# Side-chain substitutions in a minibinder against BrxF

The surface covered by the binder was made of several strands and their neighbouring loops, with hydrophobic side chains lying alongside polar and acidic ones. It belonged to BrxF, a P-loop-containing protein of the BREX-3 system from Gammaproteobacteria, and the sequence used may represent a single domain.

Target sequence: MRLCDQASSLVLIVNSTEQAICPSLLSEEITLLGLSEQLCEYLLPLSRSERSRKAPDILTQILNCITSEVVWMDRIQALFEPSLELDPLRQLQELARIKPIIAIWPGQITEQFLTFSVPGRADYQSYTANELANLPIIHFVEQRKYK

The 91-residue minibinder met this surface with its N-terminal loop, helix 1 and helix 3.

Starting sequence: SIDDGPKEVSGDQEKAIRIFFKFALFAVHYVKDNRDSDMTEKEMEKEFLSAVVAKSKELAKEYPGYEEIVMIVLPAAKFAARNLVAVHFAQ

Folding the sequences together gives this model.
Amino acid sequence: MRLCDQASSLVLIVNSTEQAICPSLLSEEITLLGLSEQLCEYLLPLSRSERSRKAPDILTQILNCITSEVVWMDRIQALFEPSLELDPLRQLQELARIKPIIAIWPGQITEQFLTFSVPGRADYQSYTANELANLPIIHFVEQRKYK
Amino acid sequence: SIDDGPKEVSGDQEKAIRIFFKFALFAVHYVKDNRDSDMTEKEMEKEFLSAVVAKSKELAKEYPGYEEIVMIVLPAAKFAARNLVAVHFAQ
């Protein structure tokens, strides 16, 4: 609830189709960021304990080095690594206060929950409708096929 | 709620992403162009939401055949615009 009271410029895209989302519009005002690749490059030289302590600041640094007005953020799976001890949605919302982020969510959405992974796994995450309040979400679903 | 729920898009993803990018760039430019205005947050929110609606009408005319997708994306664009104003004034 506390994070839901703070505005952020985060928009999520959840893709439940088999077609990859490939933006064809290129603009100097939108940077396409592969977050996991960038984060892992900064984390590799660090010890395990340093990684969890520094990950939030490293993410902020990555975003501050981007000069474009909007960030298209793909491949965010590294945020779910249990060893980093992050809350992935909260982390995205914090970053989106720096500049607008459109993020591809690698999990699923139902009417009541936004999820990643499955229950019982160490990387599992589940967010309720209250935790998603004030968060614009666009959900791509398969078109019904004709006979 | 209706206002907070996900907006489902079926069909042409390329069209939907293109329309959403146009809204996103419009929204960022609007706040940037008005950063020095003397509008209150309430005034800017009202003006900005009106501008987003006007932008949707332009997009529907500019891209014949995209009208349905423009209308599906519009509520998310309005929601994101409201958040963008709030972030601007929280700085």
């Amino acid at each position: 609830m506390r994070l839901c009271d703070q505005a952020s410029s985060l928009v999520l895209i959840v893709n439940s189709t088999e077609q990859a989302i490939c933006p064809s519009l290129l603009s100097e005002e939108i940077t396409l960021l592969g977050l996991s690749e960038q984060l892992c490059e900064y984390l590799l030289p660090l010890s395990r304990s340093e990684r969890s302590r520094k990950a939030p600041d490293i993410l902020t640094q990555i975003l501050n080095c981007i000069t474009s007005e909007v960030v298209w953020m793909d491949r965010i799976q590294a945020l779910f690594e249990p060893s980093l001890e992050l809350d992935p949605l909260r982390q995205l919302q914090e970053l989106a206060r720096i500049k607008p982020i459109i993020a591809i969510w690698p999990g699923q959405i139902t009417e009541q929950f936004l999820t990643f992974s499955v229950p019982g796994r160490a990387d599992y995450q589940s967010y309720t409708a209250n935790e998603l309040a004030n968060l614009p979400i666009i959900h791509f679903v398969e078109q019904r096929k004709y006979k | 709620s209706i206002d907070d729920g996900p907006k489902e898009v079926s069909g042409d993803q390329e069209k939907a992403i293109r329309i959403f990018f146009k809204f996103a760039l419009f929204a960022v430019h609007y706040v940037k162009d008005n950063r020095d205005s003397d509008m209150t947050e309430k005034e800017m929110e009202k003006e900005f939401l009106s501008a987003v609606v006007a932008k949707s009408k332009e997009l529907a005319k500019e891209y014949p055949g995209y009208e349905e997708i423009v209308m599906i994306v519009l509520p998310a664009a309005k929601f994101a615009a409201r958040n963008l104003v709030a972030v601007h004034f929280a700085q």

All structures and effects on binding were computed with a model, and none was measured. Each step made one substitution in the best design so far, called the reference.

Step 1. Under N83E, the interface was predicted to become far weaker. Asn83, in binder helix 3, had hydrogen-bonded to the backbone of target Asn134, whereas the variant could not be placed reliably on the target. Glutamate is longer, charged and lacks the amide's hydrogen-bond donor, any of which may have mattered. The starting design remained the reference.

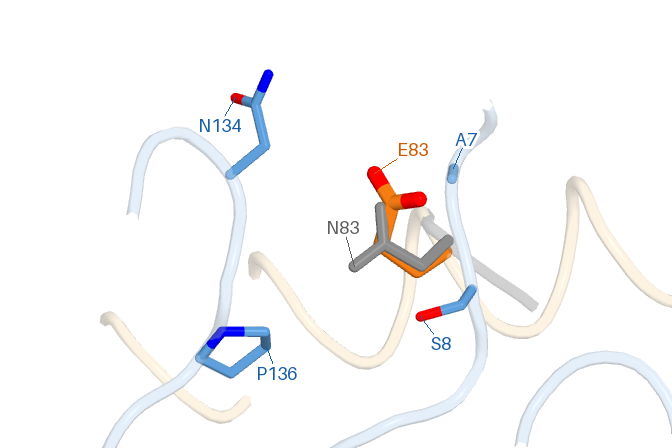
N83E, with the old side chain in gray, the new one in orange, and target Ala7, Ser8, Asn134 and Pro136 in blue. Only one of the repeated predictions is pictured each time, with dashes for its possible hydrogen bonds; the text goes by what most predictions agree on, which may be fewer bonds.

Step 2. With Q13N in the binder, the complex was expected to be less stable. Gln13, in helix 1, had hydrogen-bonded to target Asn15 and Thr17 and rested against Phe140. Asparagine kept only the Phe140 contact, suggesting that a side chain one methylene shorter fitted this site less well. Gln13 stayed.

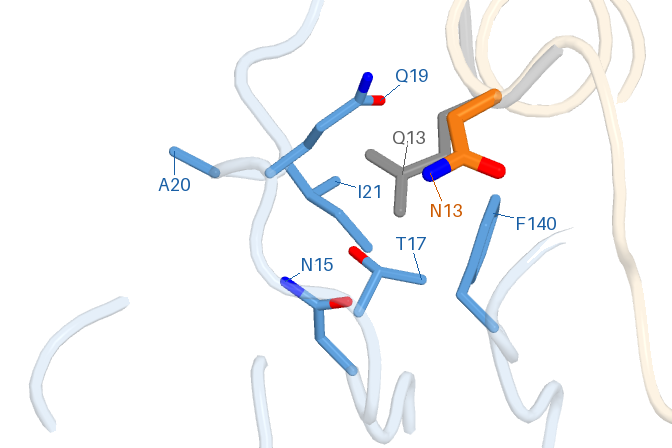
Q13N among target Asn15, Thr17 and Phe140.

Step 3. The binder carrying D4Q matched the reference in predicted binding. Asp4, in the N-terminal loop, had no lasting partner, and glutamine only grazed target Ala133. Removing a charge so loosely engaged apparently mattered little, and the substitution was not kept.

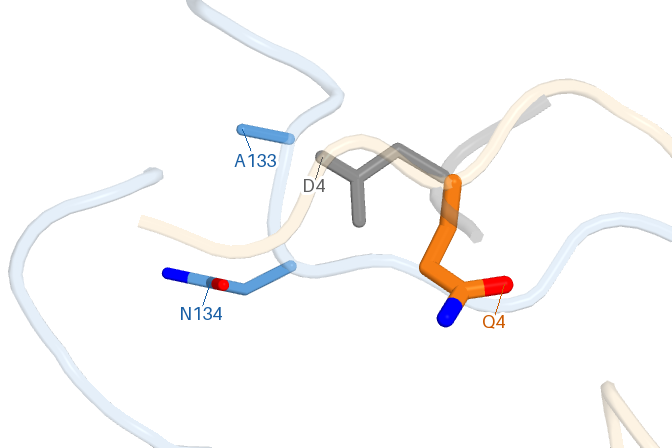
D4Q near target Ala133 and Asn134.

Step 4. Under L25M, the modelled interface became neither stronger nor weaker. Binder Leu25, in helix 1, had lain against target Glu29 and Ile30. The longer methionine preserved these contacts and also reached target Val70, but its flexibility may have offset any gain. Leucine was retained.

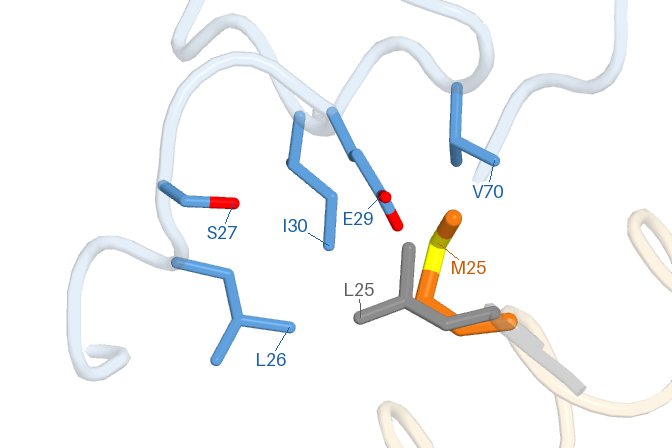
L25M beside target Glu29, Ile30 and Val70.

Step 5. Once the binder acquired V87A, the complex was computed to be less stable. Val87, in helix 3, had covered Ala7 and Ser8 of a target loop, while alanine scarcely reached Ala7. Valine's branched side chain probably supplied packing that a lone methyl could not, and it stayed.

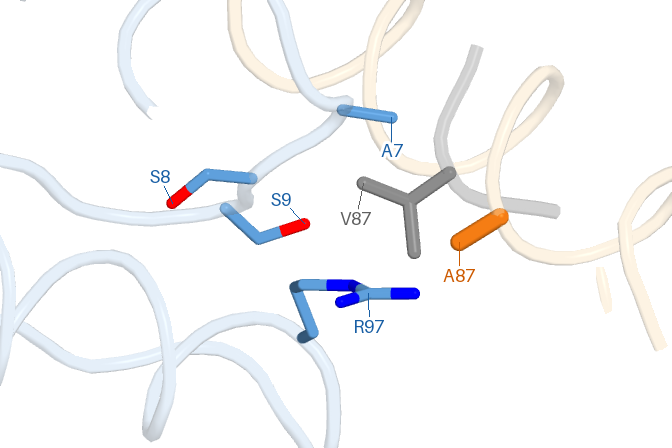
V87A opposite target Ala7, Ser8, Ser9 and Arg97.

Step 6. The binder carrying R18E outperformed the reference in predicted binding. Arg18, in helix 1, had only brushed target Ser24, whereas glutamate settled against target Leu25. Meanwhile, binder Glu14 lost its hydrogen bond to target Ser24. The shorter side chain may have suited this loop better, although size and charge changed together and their effects could not be separated. This variant became the reference.

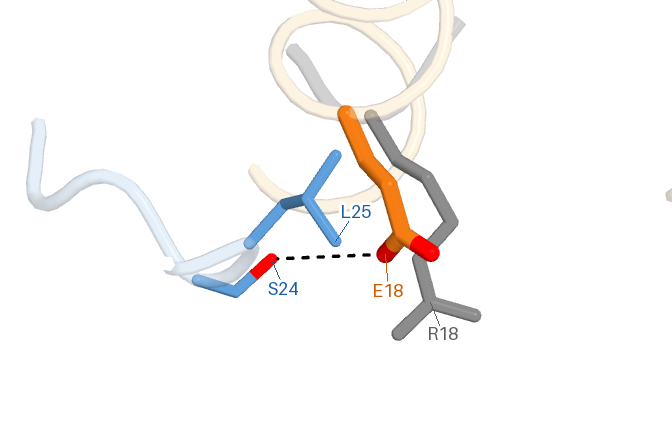
R18E next to target Ser24 and Leu25.

Step 7. Under V9R, the predicted interface became far weaker. Val9, in the N-terminal loop, had paired its backbone with those of target His139 and Val141 and laid its side chain on Phe140. No dependable bound arrangement emerged for the variant. Valine favors an extended backbone, and a long, charged arginine plausibly upset both the strand-like pairing and the hydrophobic contact. Val9 stayed.

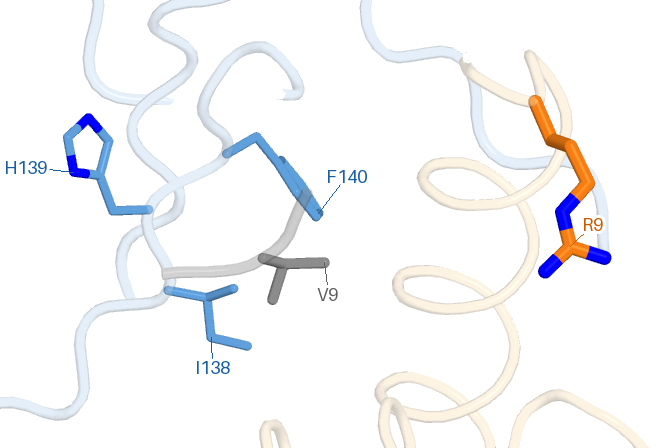
V9R, with the variant overlaid on the earlier design's pose, beside target Ile138, His139 and Phe140.

Step 8. With Q13N, now alongside R18E, the complex was expected to be less stable. This time, glutamine and asparagine alike hydrogen-bonded to target Thr17 and touched Phe140, so the contacts did not explain the loss. Asparagine had nevertheless fared worse in both backgrounds, and it was again set aside.

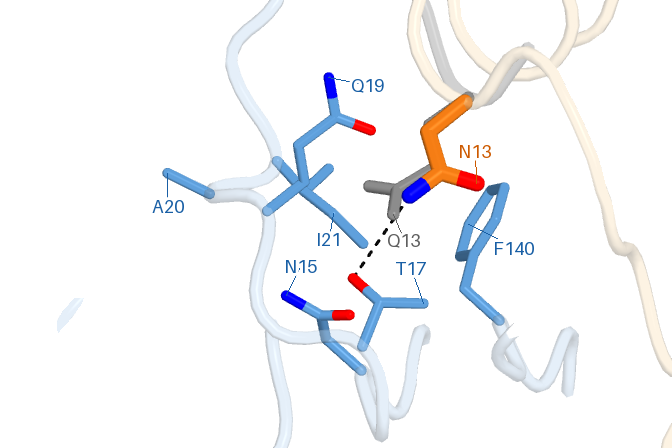
Q13N with target Thr17, Gln19, Ile21 and Phe140.

Step 9. The binder carrying F79Q far outperformed the reference in predicted binding. Phe79, in helix 3, had sat against target Asn134 and Pro136, and glutamine did the same, leaving no change of partners to account for the gain. One possibility is that a flexible amide suited this partly polar loop better than a bulky aromatic ring. F79Q joined R18E in the reference.

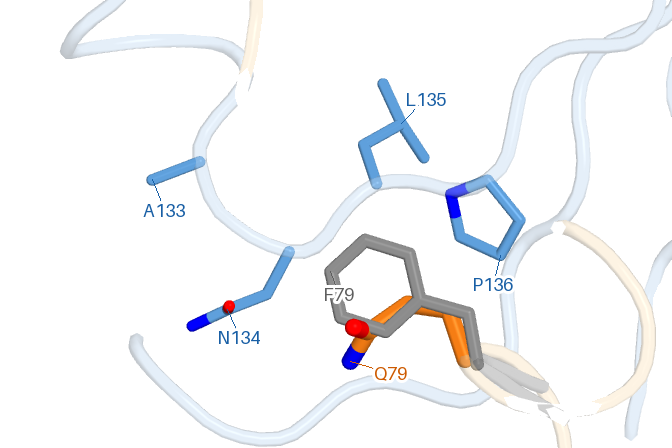
F79Q against target Ala133, Asn134, Leu135 and Pro136.

Step 10. Under P6Y, the computed strength of the interface was about the same. Pro6, in the N-terminal loop, had contacted target Ile109 and Ile137. Tyrosine kept both and added packing and a hydrogen bond with His139. Binder Ile2 also reached target Ile109, and binder Gly5 and Lys7 gained backbone hydrogen bonds with target Ile137, while binder Glu8 lost contact with target His139. A richer set of contacts thus brought no clear benefit, and Pro6 stayed.

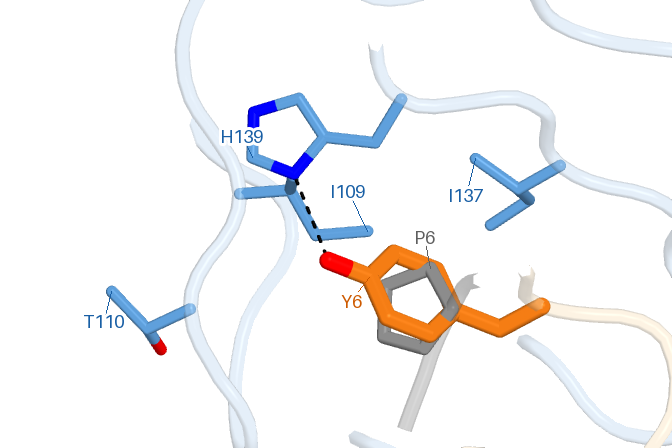
P6Y near target Ile109, Ile137 and His139.

Step 11. Once the binder acquired G11S, the complex was predicted to be less stable. At this loop position just before helix 1, both glycine and serine merely skimmed target Gln143, but neighbouring binder Ser10 lost its packing against that residue. Glycine permits backbone angles that other residues resist, so serine may have shifted the loop. Gly11 was retained.

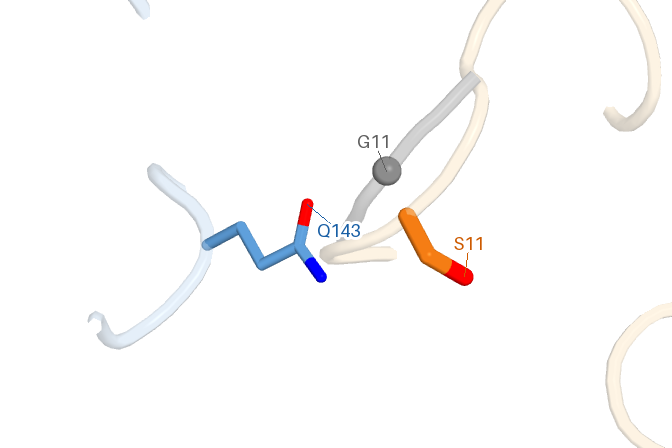
G11S beside target Gln143.

Step 12. The binder carrying I2F equalled the reference in modelled binding. Ile2, near the tip of the N-terminal loop, had leaned on target Ala129, whereas phenylalanine found no consistent partner. That contact seemed to contribute little, and the reference was unchanged.

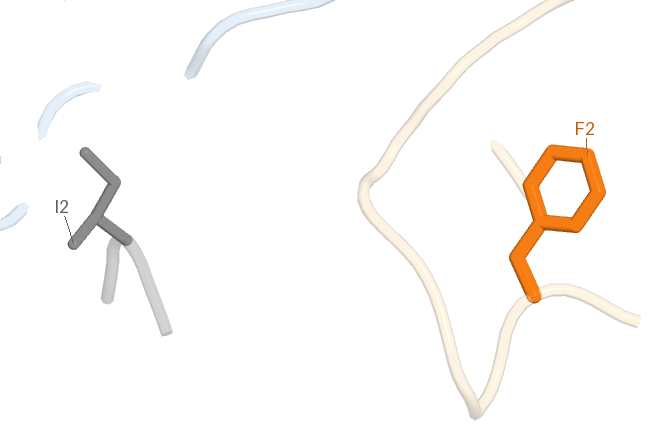
I2F, with the old binder overlaid on the new pose and no target residue near enough to draw.

Step 13. Under E14V, the interface was predicted to become neither stronger nor weaker. Glu14, in helix 1, had made only glancing contact with target Ser24, as did valine. The exchange of an acid for a small hydrophobic residue probably had little effect because neither was closely engaged. Glu14 stayed.

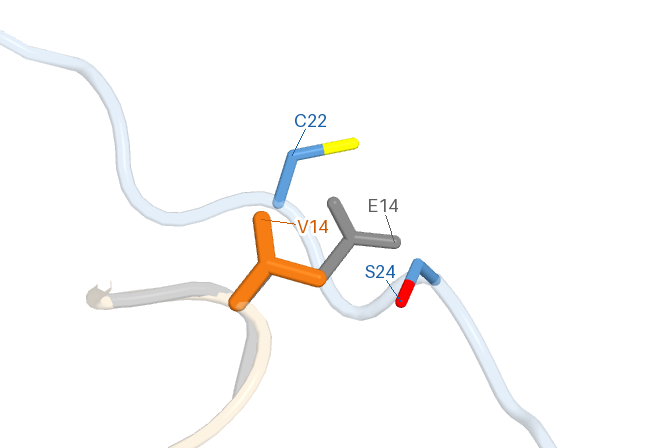
E14V near target Cys22 and Ser24.

Step 14. With Q13K in the binder, the complex was expected to be as stable as before. In this reference, Gln13 hydrogen-bonded to target Thr17 and lay against Gln19 and Phe140. Lysine preserved the Thr17 and Phe140 interactions and traded Gln19 for Ile21. Its long aliphatic stem and polar tip apparently stood in for glutamine, but it was not adopted.

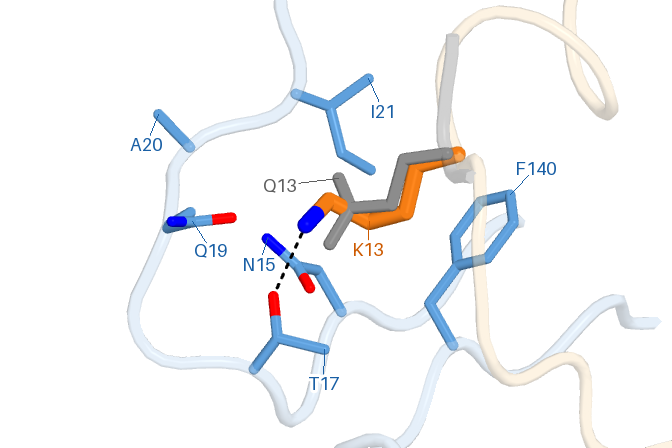
Q13K among target Thr17, Gln19, Ile21 and Phe140.

Step 15. The binder carrying F21L surpassed the reference in predicted binding. Phe21, in helix 1, had occupied a hydrophobic patch formed by target Pro23, Leu25, Ile30, Trp72 and Ile102. Leucine kept all but Ile102. Binder Gln13 gained packing against target Ile21 and a hydrogen bond to the backbone of Ala20, and the backbone of binder Glu14 bonded to target Ser24, while binder Pro6 left target Ile109 and Ile137. The smaller side chain may have let helix 1 settle more snugly. F21L was carried forward.

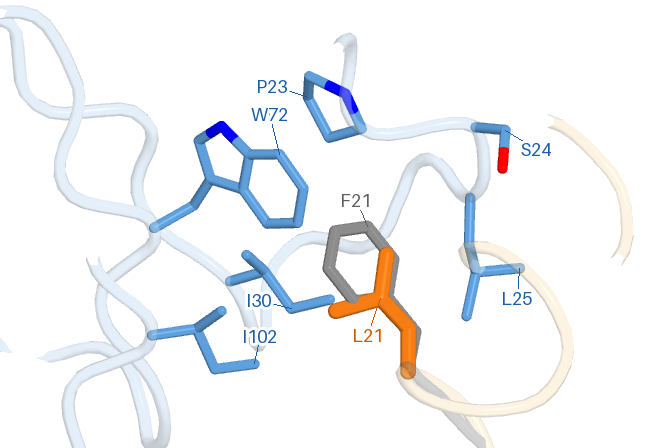
F21L surrounded by target Pro23, Leu25, Ile30, Trp72 and Ile102.

Step 16. Under Q13P, the modelled interface was about as strong as before. Proline lost glutamine's hydrogen bonds to target Thr17 and Ala20 but still rested against Gln19, Ile21 and Phe140, and binder Leu84 gained contact with target Ser9. Packing may therefore have mattered more than hydrogen bonding here, and proline is often tolerated near the start of a helix. Gln13 was retained.

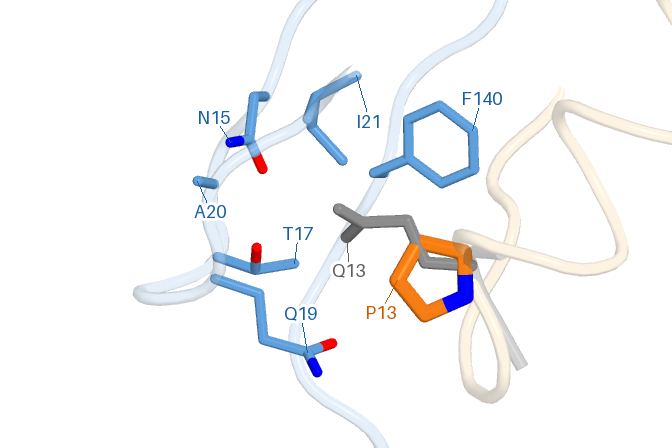
Q13P among target Thr17, Gln19, Ala20, Ile21 and Phe140.

Step 17. Once the binder acquired K32S, the complex was computed to be as stable as before. Lys32, in helix 1, had formed a salt bridge with target Glu69. Serine made no persistent contact, although binder Leu84 again met target Ser9. Salt bridges often yield little net benefit because both charges must shed water, which may have applied here. The substitution was not kept.

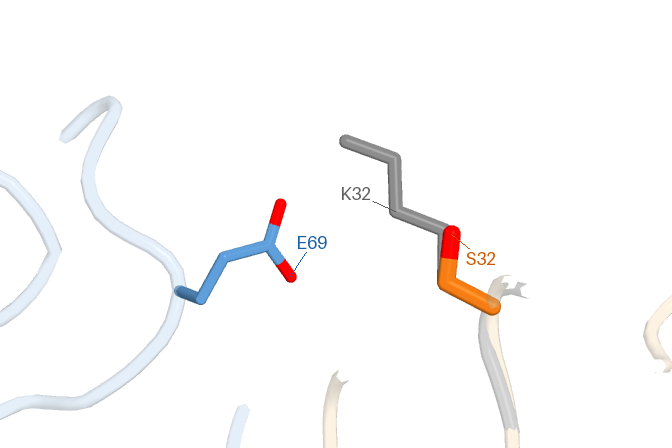
K32S opposite target Glu69.

The best design overall combined R18E, F79Q and F21L. It was predicted to bind far better than the starting design, and its interface was modelled with confidence.

Final sequence: SIDDGPKEVSGDQEKAIEIFLKFALFAVHYVKDNRDSDMTEKEMEKEFLSAVVAKSKELAKEYPGYEEIVMIVLPAAKQAARNLVAVHFAQ

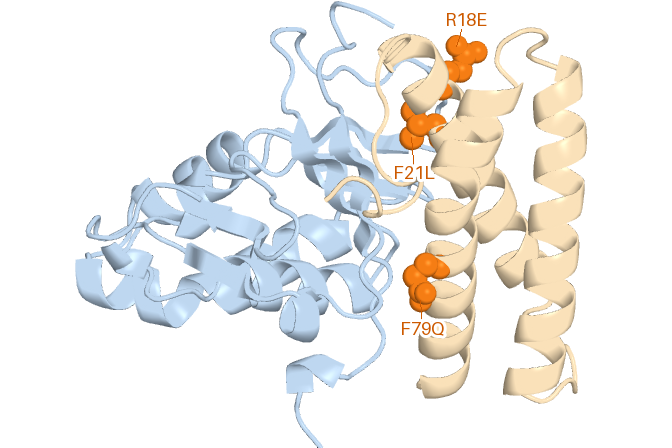
The whole final complex, with the target in pale blue, the binder in pale orange and the side chains that differ from the start as orange spheres.

The predictions favored a binder whose N-terminal loop paired, backbone to backbone, with target His139 and Val141, with binder Val9 against target Phe140 and glycine at position 11. Along helix 1, binder Ala16, Ile17, Phe20 and Leu21 covered the target's hydrophobic surface. Of these, only position 21 was varied, and leucine was preferred to phenylalanine. Glutamate was preferred to arginine at position 18, position 25 accepted leucine or methionine, and position 13 accepted glutamine, lysine or proline. On helix 3, the predictions favored neutral amides, Gln79 and Asn83, beside the target's Asn134 loop, and valine's bulk at position 87.

The predictions argued most strongly against arginine at binder position 9 and glutamate at 83, and also against serine at 11, asparagine at 13 and alanine at 87. The substitutions tried at positions 2, 4, 6, 14 and 32 made little predicted difference, even where they added contacts or removed a salt bridge.